The target is methyltransferase type 12 from Paracoccaceae.

Target sequence: MSKDFFLFLRQTMRSPSGVGAVAPSGRALGRAMASHIDLDNGPVVEIGSGTGAITRQIMAAAIKPEQLSLFEMNPEFCTRLKLKFNGVTVHNKKAQDMSNYWQGELGAVISGLPLLNMPVPVQHEIASSVFCALKPGAPMIQFTYGPKPPLDEQVRDELGLVYTKAERIWFNLPPATVYLFRKS

Starting minibinder sequence: MSREERIREELSRRLNIRVAELQTIIERYPDAPDVETKKELRDFYKEMAERLKKGKVKLSVALGLFEKIRIETGDPVASDIIVDNIDILQ

Structure prediction before any mutation:
């Protein structure tokens, strides 16, 4: 995966017109991820919100600001997220802390975190907190550029998680795949 | 010197510093699980630094690519670049 990812980046960097580099902020990807939120199933959390690219698409799907909470570890991103998304709660906290706020209550969790690049124990801590906070049957929505589900198999087995490979988003550079994780 | 030229020179400088840092990490920890990612990142940053300095890549394109790197790898230099230049990215 990292070879293909960097090959794409180098080809875009070298492109005379810059076509594809601005395959824009992942709008198609963000819309696809947001489309899996059941707005009537309770509060929603985004983890790893960063610049708010996915957040913007969640808000475009007509979620009420009070229904959405963001977890972002970078305090400068948090400041900008608060300014940009009035009424949305922003926590400058680790994703692992979300189960201190909700237990069996969330309708969805959307992840912008590069989970497969994290140590397996960290993936386990994050996924454990996510599925503690989610309602039974509610999804963790994650994407990847790679060919495999974006959560380590050992973590999935230990937590009893199943996944659905939802959409592949071809108008994203590189193409990305949306996965839905649920507790079985 | 224009504002864009100043940004390009600053970004090129920051990237060359990161290239040296990554080279040291790669040499010290050649068996690390993420060493291949670090090698790819070093090579990408080295070429990007040169292209930014020479004006052979649009600034908006470069920032878009740094955003993808931040999201995919979590590299702290890509994160810092995006934080410092978020207004241009939008």
């Amino acid at each position: 995966m990292s070879k293909d990812f960097f090959l794409f980046l180098r080809q875009t960097m070298r492109s005379p017109s810059g076509v594809g580099a601005v395959a824009p902020s992942g709008r198609a990807l963000g819309r696809a991820m947001a489309s899996h939120i059941d707005l009537d199933n309770g509060p929603v959390v985004e983890i790893g919100s960063g610049t708010g690219a996915i957040t913007r698409q969640i808000m475009a799907a007509a979620i009420k600001p009070e229904q959405l909470s963001l977890f972002e570890m970078n305090p400068e991103f948090c400041t900008r997220l608060k300014l940009k998304f009035n009424g949305v709660t922003v926590h400058n906290k680790k994703a692992q802390d979300m189960s201190n706020y909700w237990q069996g209550e969330l309708g969805a969790v959307i992840s912008g975190l590069p989970l497969l690049n994290m140590p397996v124990p960290v993936q386990h801590e994050i996924a454990s907190s996510v599925f503690c906070a989610l309602k039974p049957g509610a999804p963790m929505i994650q994407f990847t550029y790679g060919p495999k589900p974006p959560l380590d198999e050992q973590v999935r087995d230990e937590l009893g998680l199943v996944y659905t490979k939802a959409e592949r988003i071809w108008f994203n550079l590189p193409p990305a795949t949306v996965y839905l994780f649920r507790k079985s | 010197m224009s504002r864009e030229e100043r940004i390009r020179e600053e970004l090129s400088r920051r990237l060359n510093i990161r290239v040296a840092e990554l080279q040291t990490i790669i040499e010290r920890y050649p068996d690390a699980p993420d060493v291949e990612t670090k090698k790819e990142l070093r090579d990408f940053y080295k070429e990007m630094a040169e292209r930014l300095k020479k004006g052979k890549v649009k600034l908006s394109v470069a920032l878009g690519l740094f955003e993808k790197i931040r999201i995919e790898t979590g590299d702290p230099v890509a994160s810092d670049i995006i934080v410092d230049n978020i207004d241009i990215l939008q």

All structures and outcomes here are computed predictions, not laboratory measurements.

The first step is V57L, at a binder loop valine that only grazes the target's M13. Predicted affinity is about the same, so the starting design remains the current lead. Leucine rests more fully against M13, but the binder's I86 loses contact with target T51.

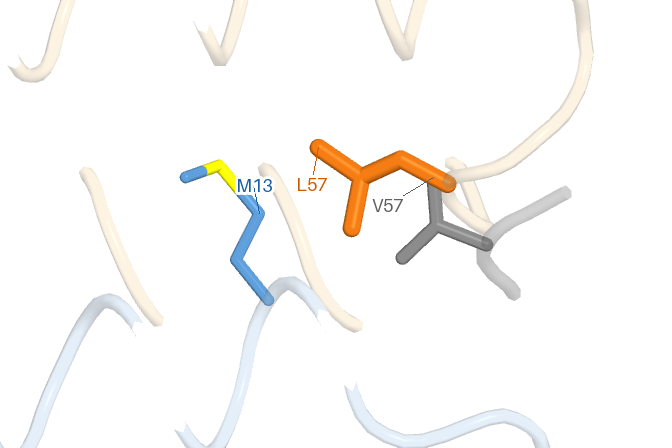
V57L beside target M13, with the old side chain gray, the new one orange and the target blue. Each close-up shows one of several predicted models, with close polar atoms joined by dashes; the description keeps to bonds found in a majority of the models.

In the binder's second helix, L41I replaces a leucine lying against target F6. Predicted affinity holds level, and the replacement is set aside. Isoleucine meets the same ring, suggesting that either aliphatic shape serves.

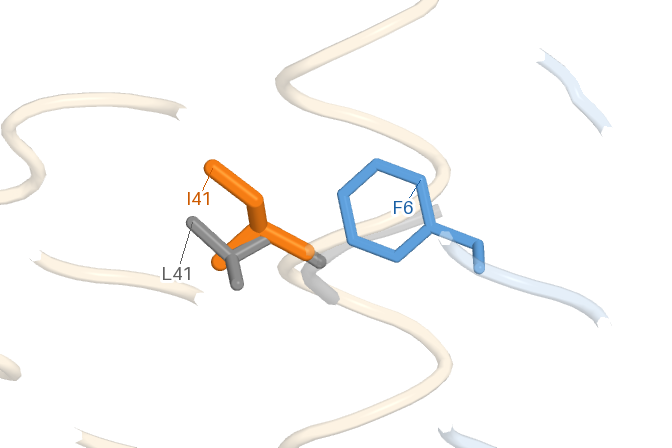
L41I next to target F6.

I71M alters a third-helix isoleucine that just brushes target G112, P114 and F143. Predicted affinity is higher, and this design becomes the current lead. Methionine settles against F143, while the binder's T37 gains contact with target F6. The longer, unbranched chain probably reaches an aromatic surface that isoleucine cannot cover well.

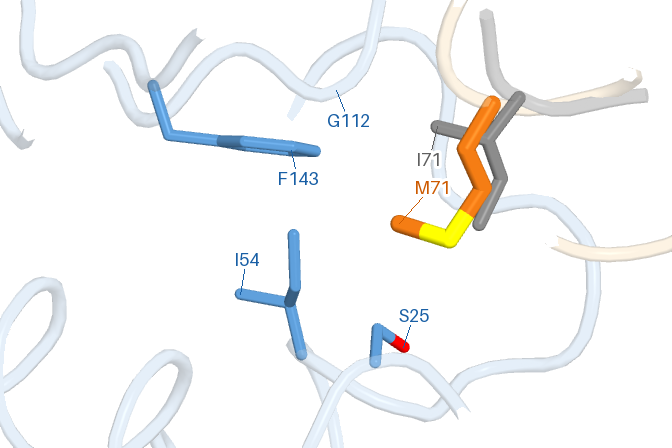
I71M among target S25, I54, G112 and F143.

On the same helix, L65W replaces a leucine nestled against target L9, T12 and M13. The result is lower predicted affinity, so leucine stays. Tryptophan touches target F8, L9, T12, V19 and P24 and hydrogen-bonds to the backbone of V19 and V22. However, the binder shifts: its F44 leaves target R10, and its E47 loses a salt bridge to target R14. Accommodating the bulky ring seems to cost more than the new contacts return.

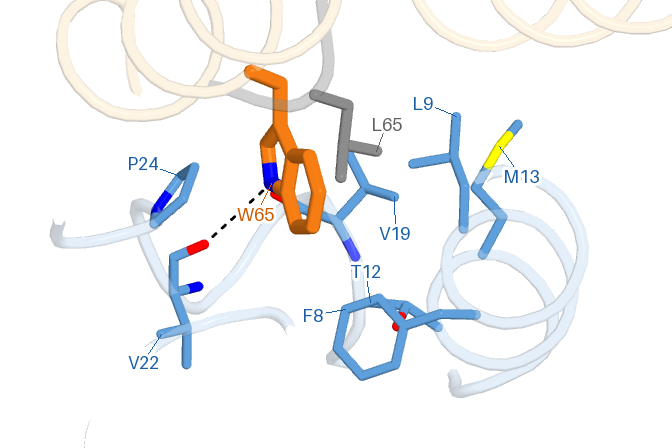
L65W with target F8, L9, T12, M13, V19, V22 and P24.

The next step, I82L, changes a fourth-helix residue that leans on target F77. Predicted affinity hardly moves, and the current lead stands. Leucine appears to cover F77 equally well, and added contacts elsewhere, binder E67 with target T51 and binder M71 with target I54, bring no evident benefit.

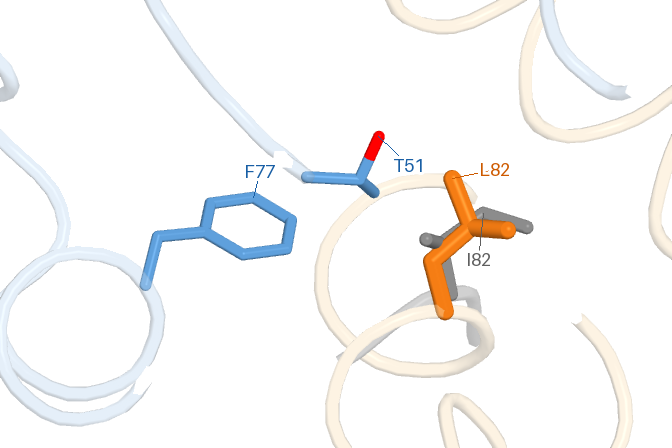
I82L near target T51 and F77.

S79E replaces a fourth-helix serine that has no lasting contact with the target. Predicted affinity is much higher, and the replacement joins I71M in the current lead. Glutamate hydrogen-bonds to target N74 and lies against both N74 and F77. Its reach and the fit of its carboxylate to N74 likely outweigh repulsion from the target's nearby E72.

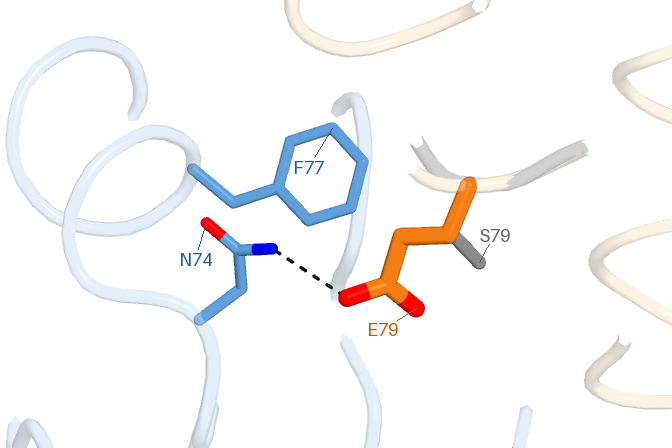
S79E with target N74 and F77.

T37G removes the side chain of a second-helix threonine that touches target M1. Predicted affinity stays much the same, and threonine is kept. Glycine only skims target F6, so the threonine contact probably contributes little.

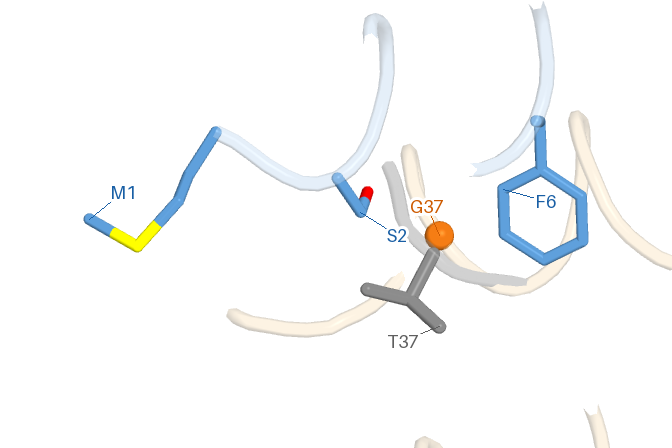
T37G near target M1, S2 and F6.

The binder's own E72, in the third helix, touches target M1, F5 and Y145 and makes a backbone hydrogen bond to target N117. With E72A, predicted affinity is higher, and alanine is carried forward. All those contacts persist, so they do not explain the gain. One possibility is that alanine avoids the cost of holding a charge against a largely nonpolar surface.

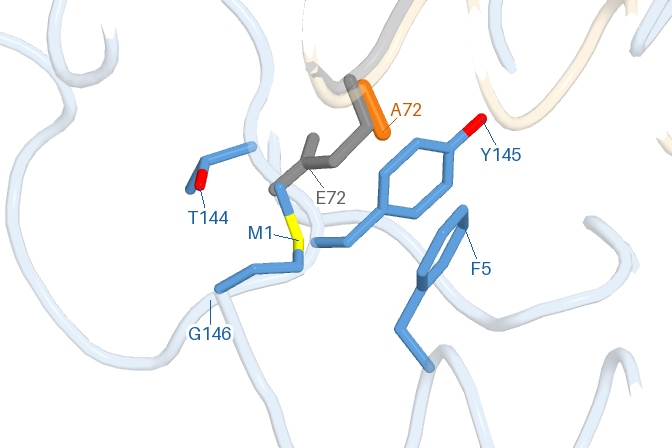
E72A among target M1, F5, T144, Y145 and G146.

V83M lengthens a fourth-helix side chain that sits against target E76 and F77. Predicted affinity comes out lower, and valine is retained. Methionine has the same partners, leaving the cause unclear, though ordering a flexible chain without gaining new contacts may carry a penalty.

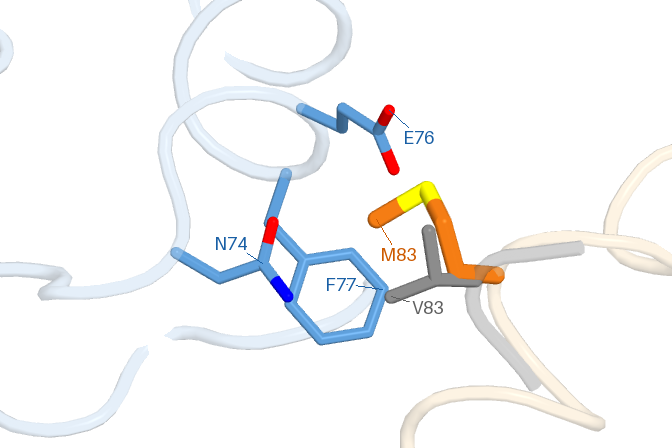
V83M near target N74, E76 and F77.

In the third helix, K68M replaces a lysine that lies along target F5 and L9 and hydrogen-bonds to the backbone of target L173. Predicted affinity is essentially unchanged, and the current lead keeps lysine. Methionine gives up the hydrogen bond but adds target F8 and P174 to its neighbors, plausibly an even trade.

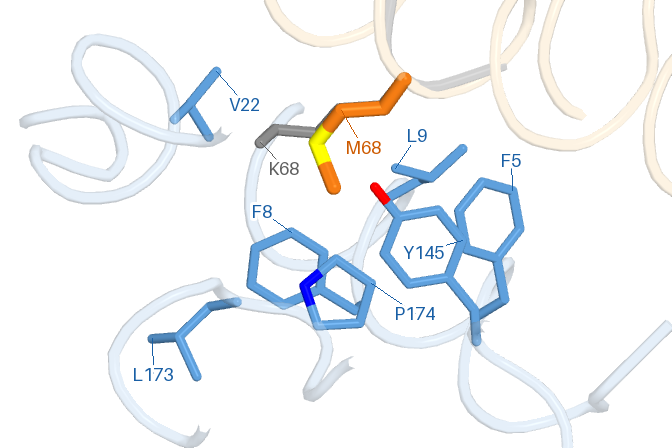
K68M with target F5, F8, L9, V22, Y145, L173 and P174.

T37Y returns to the second-helix threonine, which in the current lead meets target M1 and F6. Predicted affinity is comparable, so the replacement is not adopted. Tyrosine touches the same pair, while the binder's A72 loses its backbone hydrogen bond to target N117. With both glycine and tyrosine tolerated, size seems to matter little at position 37.

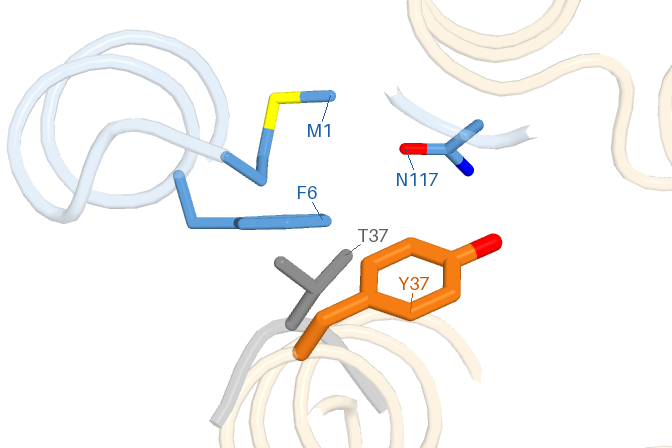
T37Y beside target M1, F6 and N117.

E79Y exchanges the fourth-helix glutamate that hydrogen-bonds to target N74, rests on F77 and sits near the target's E72. Predicted affinity is much lower, and glutamate remains. Tyrosine lies against N74 and F77 but hydrogen-bonds to target E72 instead, and the binder's Q90 loses a hydrogen bond to the backbone of target T51. Serine and tyrosine both lack the bond to N74, which suggests that it matters more than simply filling this space.

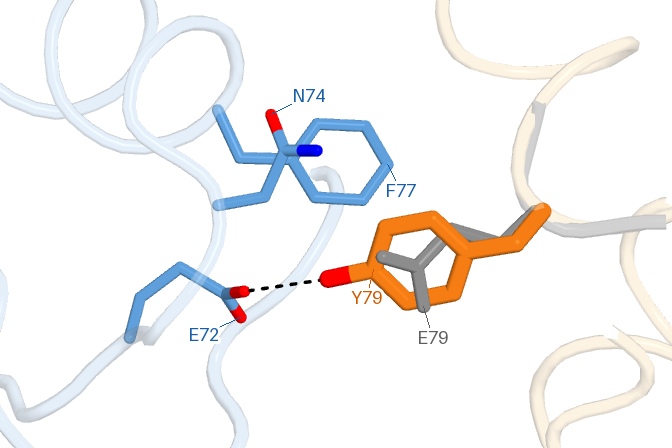
E79Y with target E72, N74 and F77.

K68L revisits the lysine that runs along target F5 and L9 and bonds to the L173 backbone. There is no appreciable change in predicted affinity, and lysine stays. Leucine keeps F5 and L9 and trades the hydrogen bond for contact with target V22 and P174, while binder V61 and L65 part from target A21. All three residues tried here cover F5 and L9, which may be the position's main job.

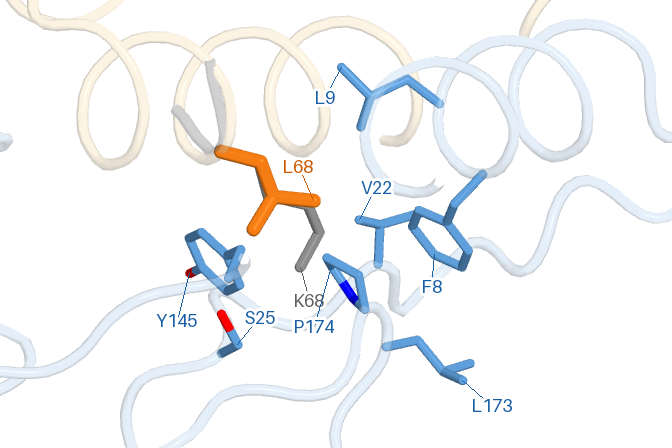
K68L among target F8, L9, V22, S25, Y145, L173 and P174.

The following step, M71E, puts a carboxylate where the third-helix methionine meets target F143. This gives far lower predicted affinity, and the current lead is unchanged. Glutamate hydrogen-bonds to target Y145 but no longer covers F143, and binder V61 and L65 lose target A21. The new bond probably cannot repay the lost packing and the cost of stripping water from a charge.

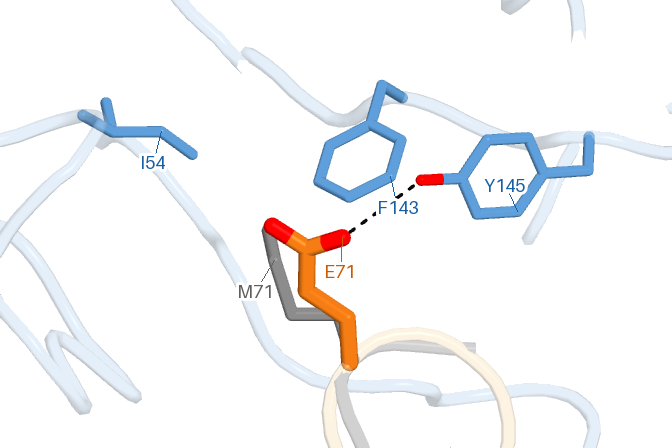
M71E near target I54, F143 and Y145.

G74A adds a methyl group to a binder loop glycine in glancing contact with target P114. Predicted affinity is sharply lower, so glycine is retained. Alanine sits more closely against P114, which does not by itself explain the loss. The loop may need a backbone conformation that glycine adopts easily, or there may be too little room for a side chain.

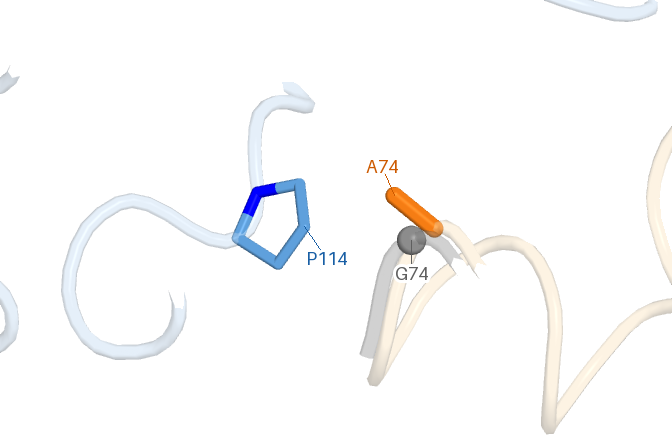
G74A next to target P114.

In the second helix, F44Y adds a hydroxyl to a ring that lies across target L9, R10 and M13. Lower predicted affinity follows, and phenylalanine stays. Tyrosine keeps these neighbors, but binder V61 loses target A21 and binder Q90 loses its bond to the target's T51 backbone. The hydroxyl may be awkward to bury, or may nudge the binder enough to loosen distant contacts.

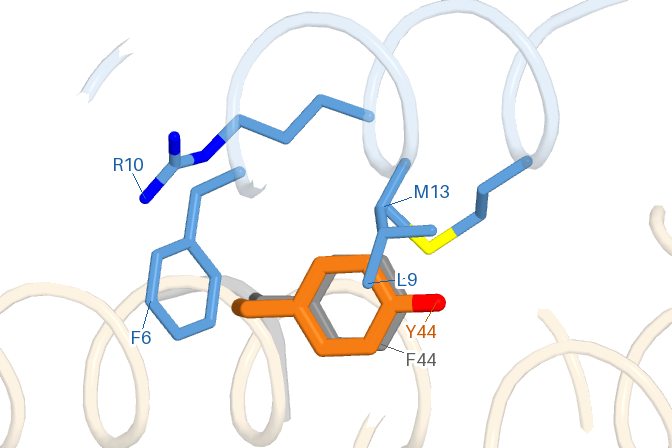
F44Y with target F6, L9, R10 and M13.

One helical turn along, E47I replaces a glutamate that touches target M13 and R14 and forms a salt bridge with the arginine. Predicted affinity is lower, and the replacement is dropped. Isoleucine still touches both residues but cannot pair with the charge, making the missing salt bridge the likely cause.

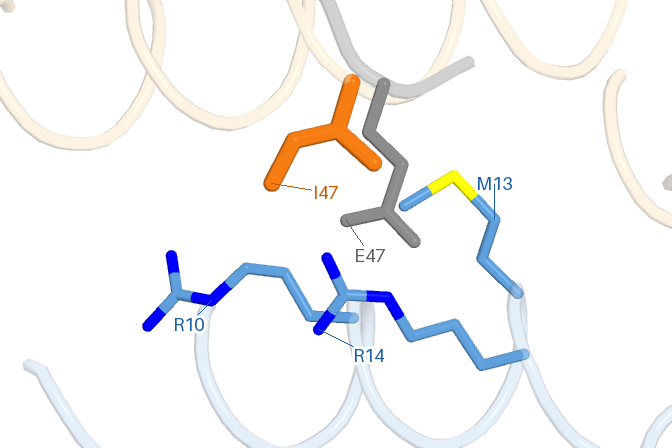
E47I beside target R10, M13 and R14.

R70V shortens a third-helix arginine that rests against target F77. Predicted affinity ends up much lower, and arginine is kept. Valine makes no persistent contact with the target, and binder Q90 loses its hydrogen bond to the backbone of target T51. Valine is probably too short to reach F77, and its branching near the backbone may also suit the helix less well.

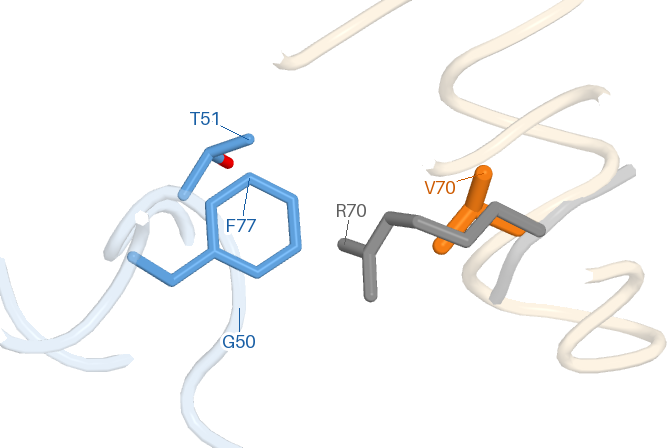
R70V near target G50, T51 and F77.

The best design overall is I71M+S79E+E72A, with a confidently modelled interface and much higher predicted affinity than the starting design.

Final minibinder sequence: MSREERIREELSRRLNIRVAELQTIIERYPDAPDVETKKELRDFYKEMAERLKKGKVKLSVALGLFEKIRMATGDPVAEDIIVDNIDILQ

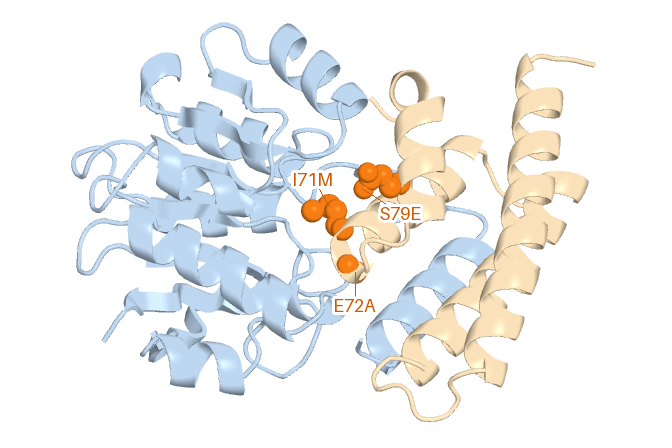
The whole final complex, with the target pale blue, the binder pale orange and the side chains of I71M+S79E+E72A as orange spheres.

The predictions favor a binder that covers the target helix bearing F5, F6, L9 and M13 with nonpolar side chains, here L41, F44, M48, L65 and I69, while binder E40 and E47 pair with target R10 and R14. On the binder's third helix, they favor methionine at 71 against target F143 and a small, uncharged alanine at 72. Target F77 anchors another patch, surrounded by the binder's long R70 and aliphatic I82, V83 and I86. Beside it, binder D87 pairs with target R80, and glutamate at 79, hydrogen-bonded to target N74, gives the largest predicted gain.

Binder positions 37, 41, 57, 68 and 82 tolerate the replacements tried, without predicted benefit. The predictions disfavor a bulky ring at 65, tyrosine at 44 or 79, a negative charge at 71 and a longer chain at 83. They also argue against giving up the salt bridge at 47, the reach of arginine at 70 or the loop glycine at 74.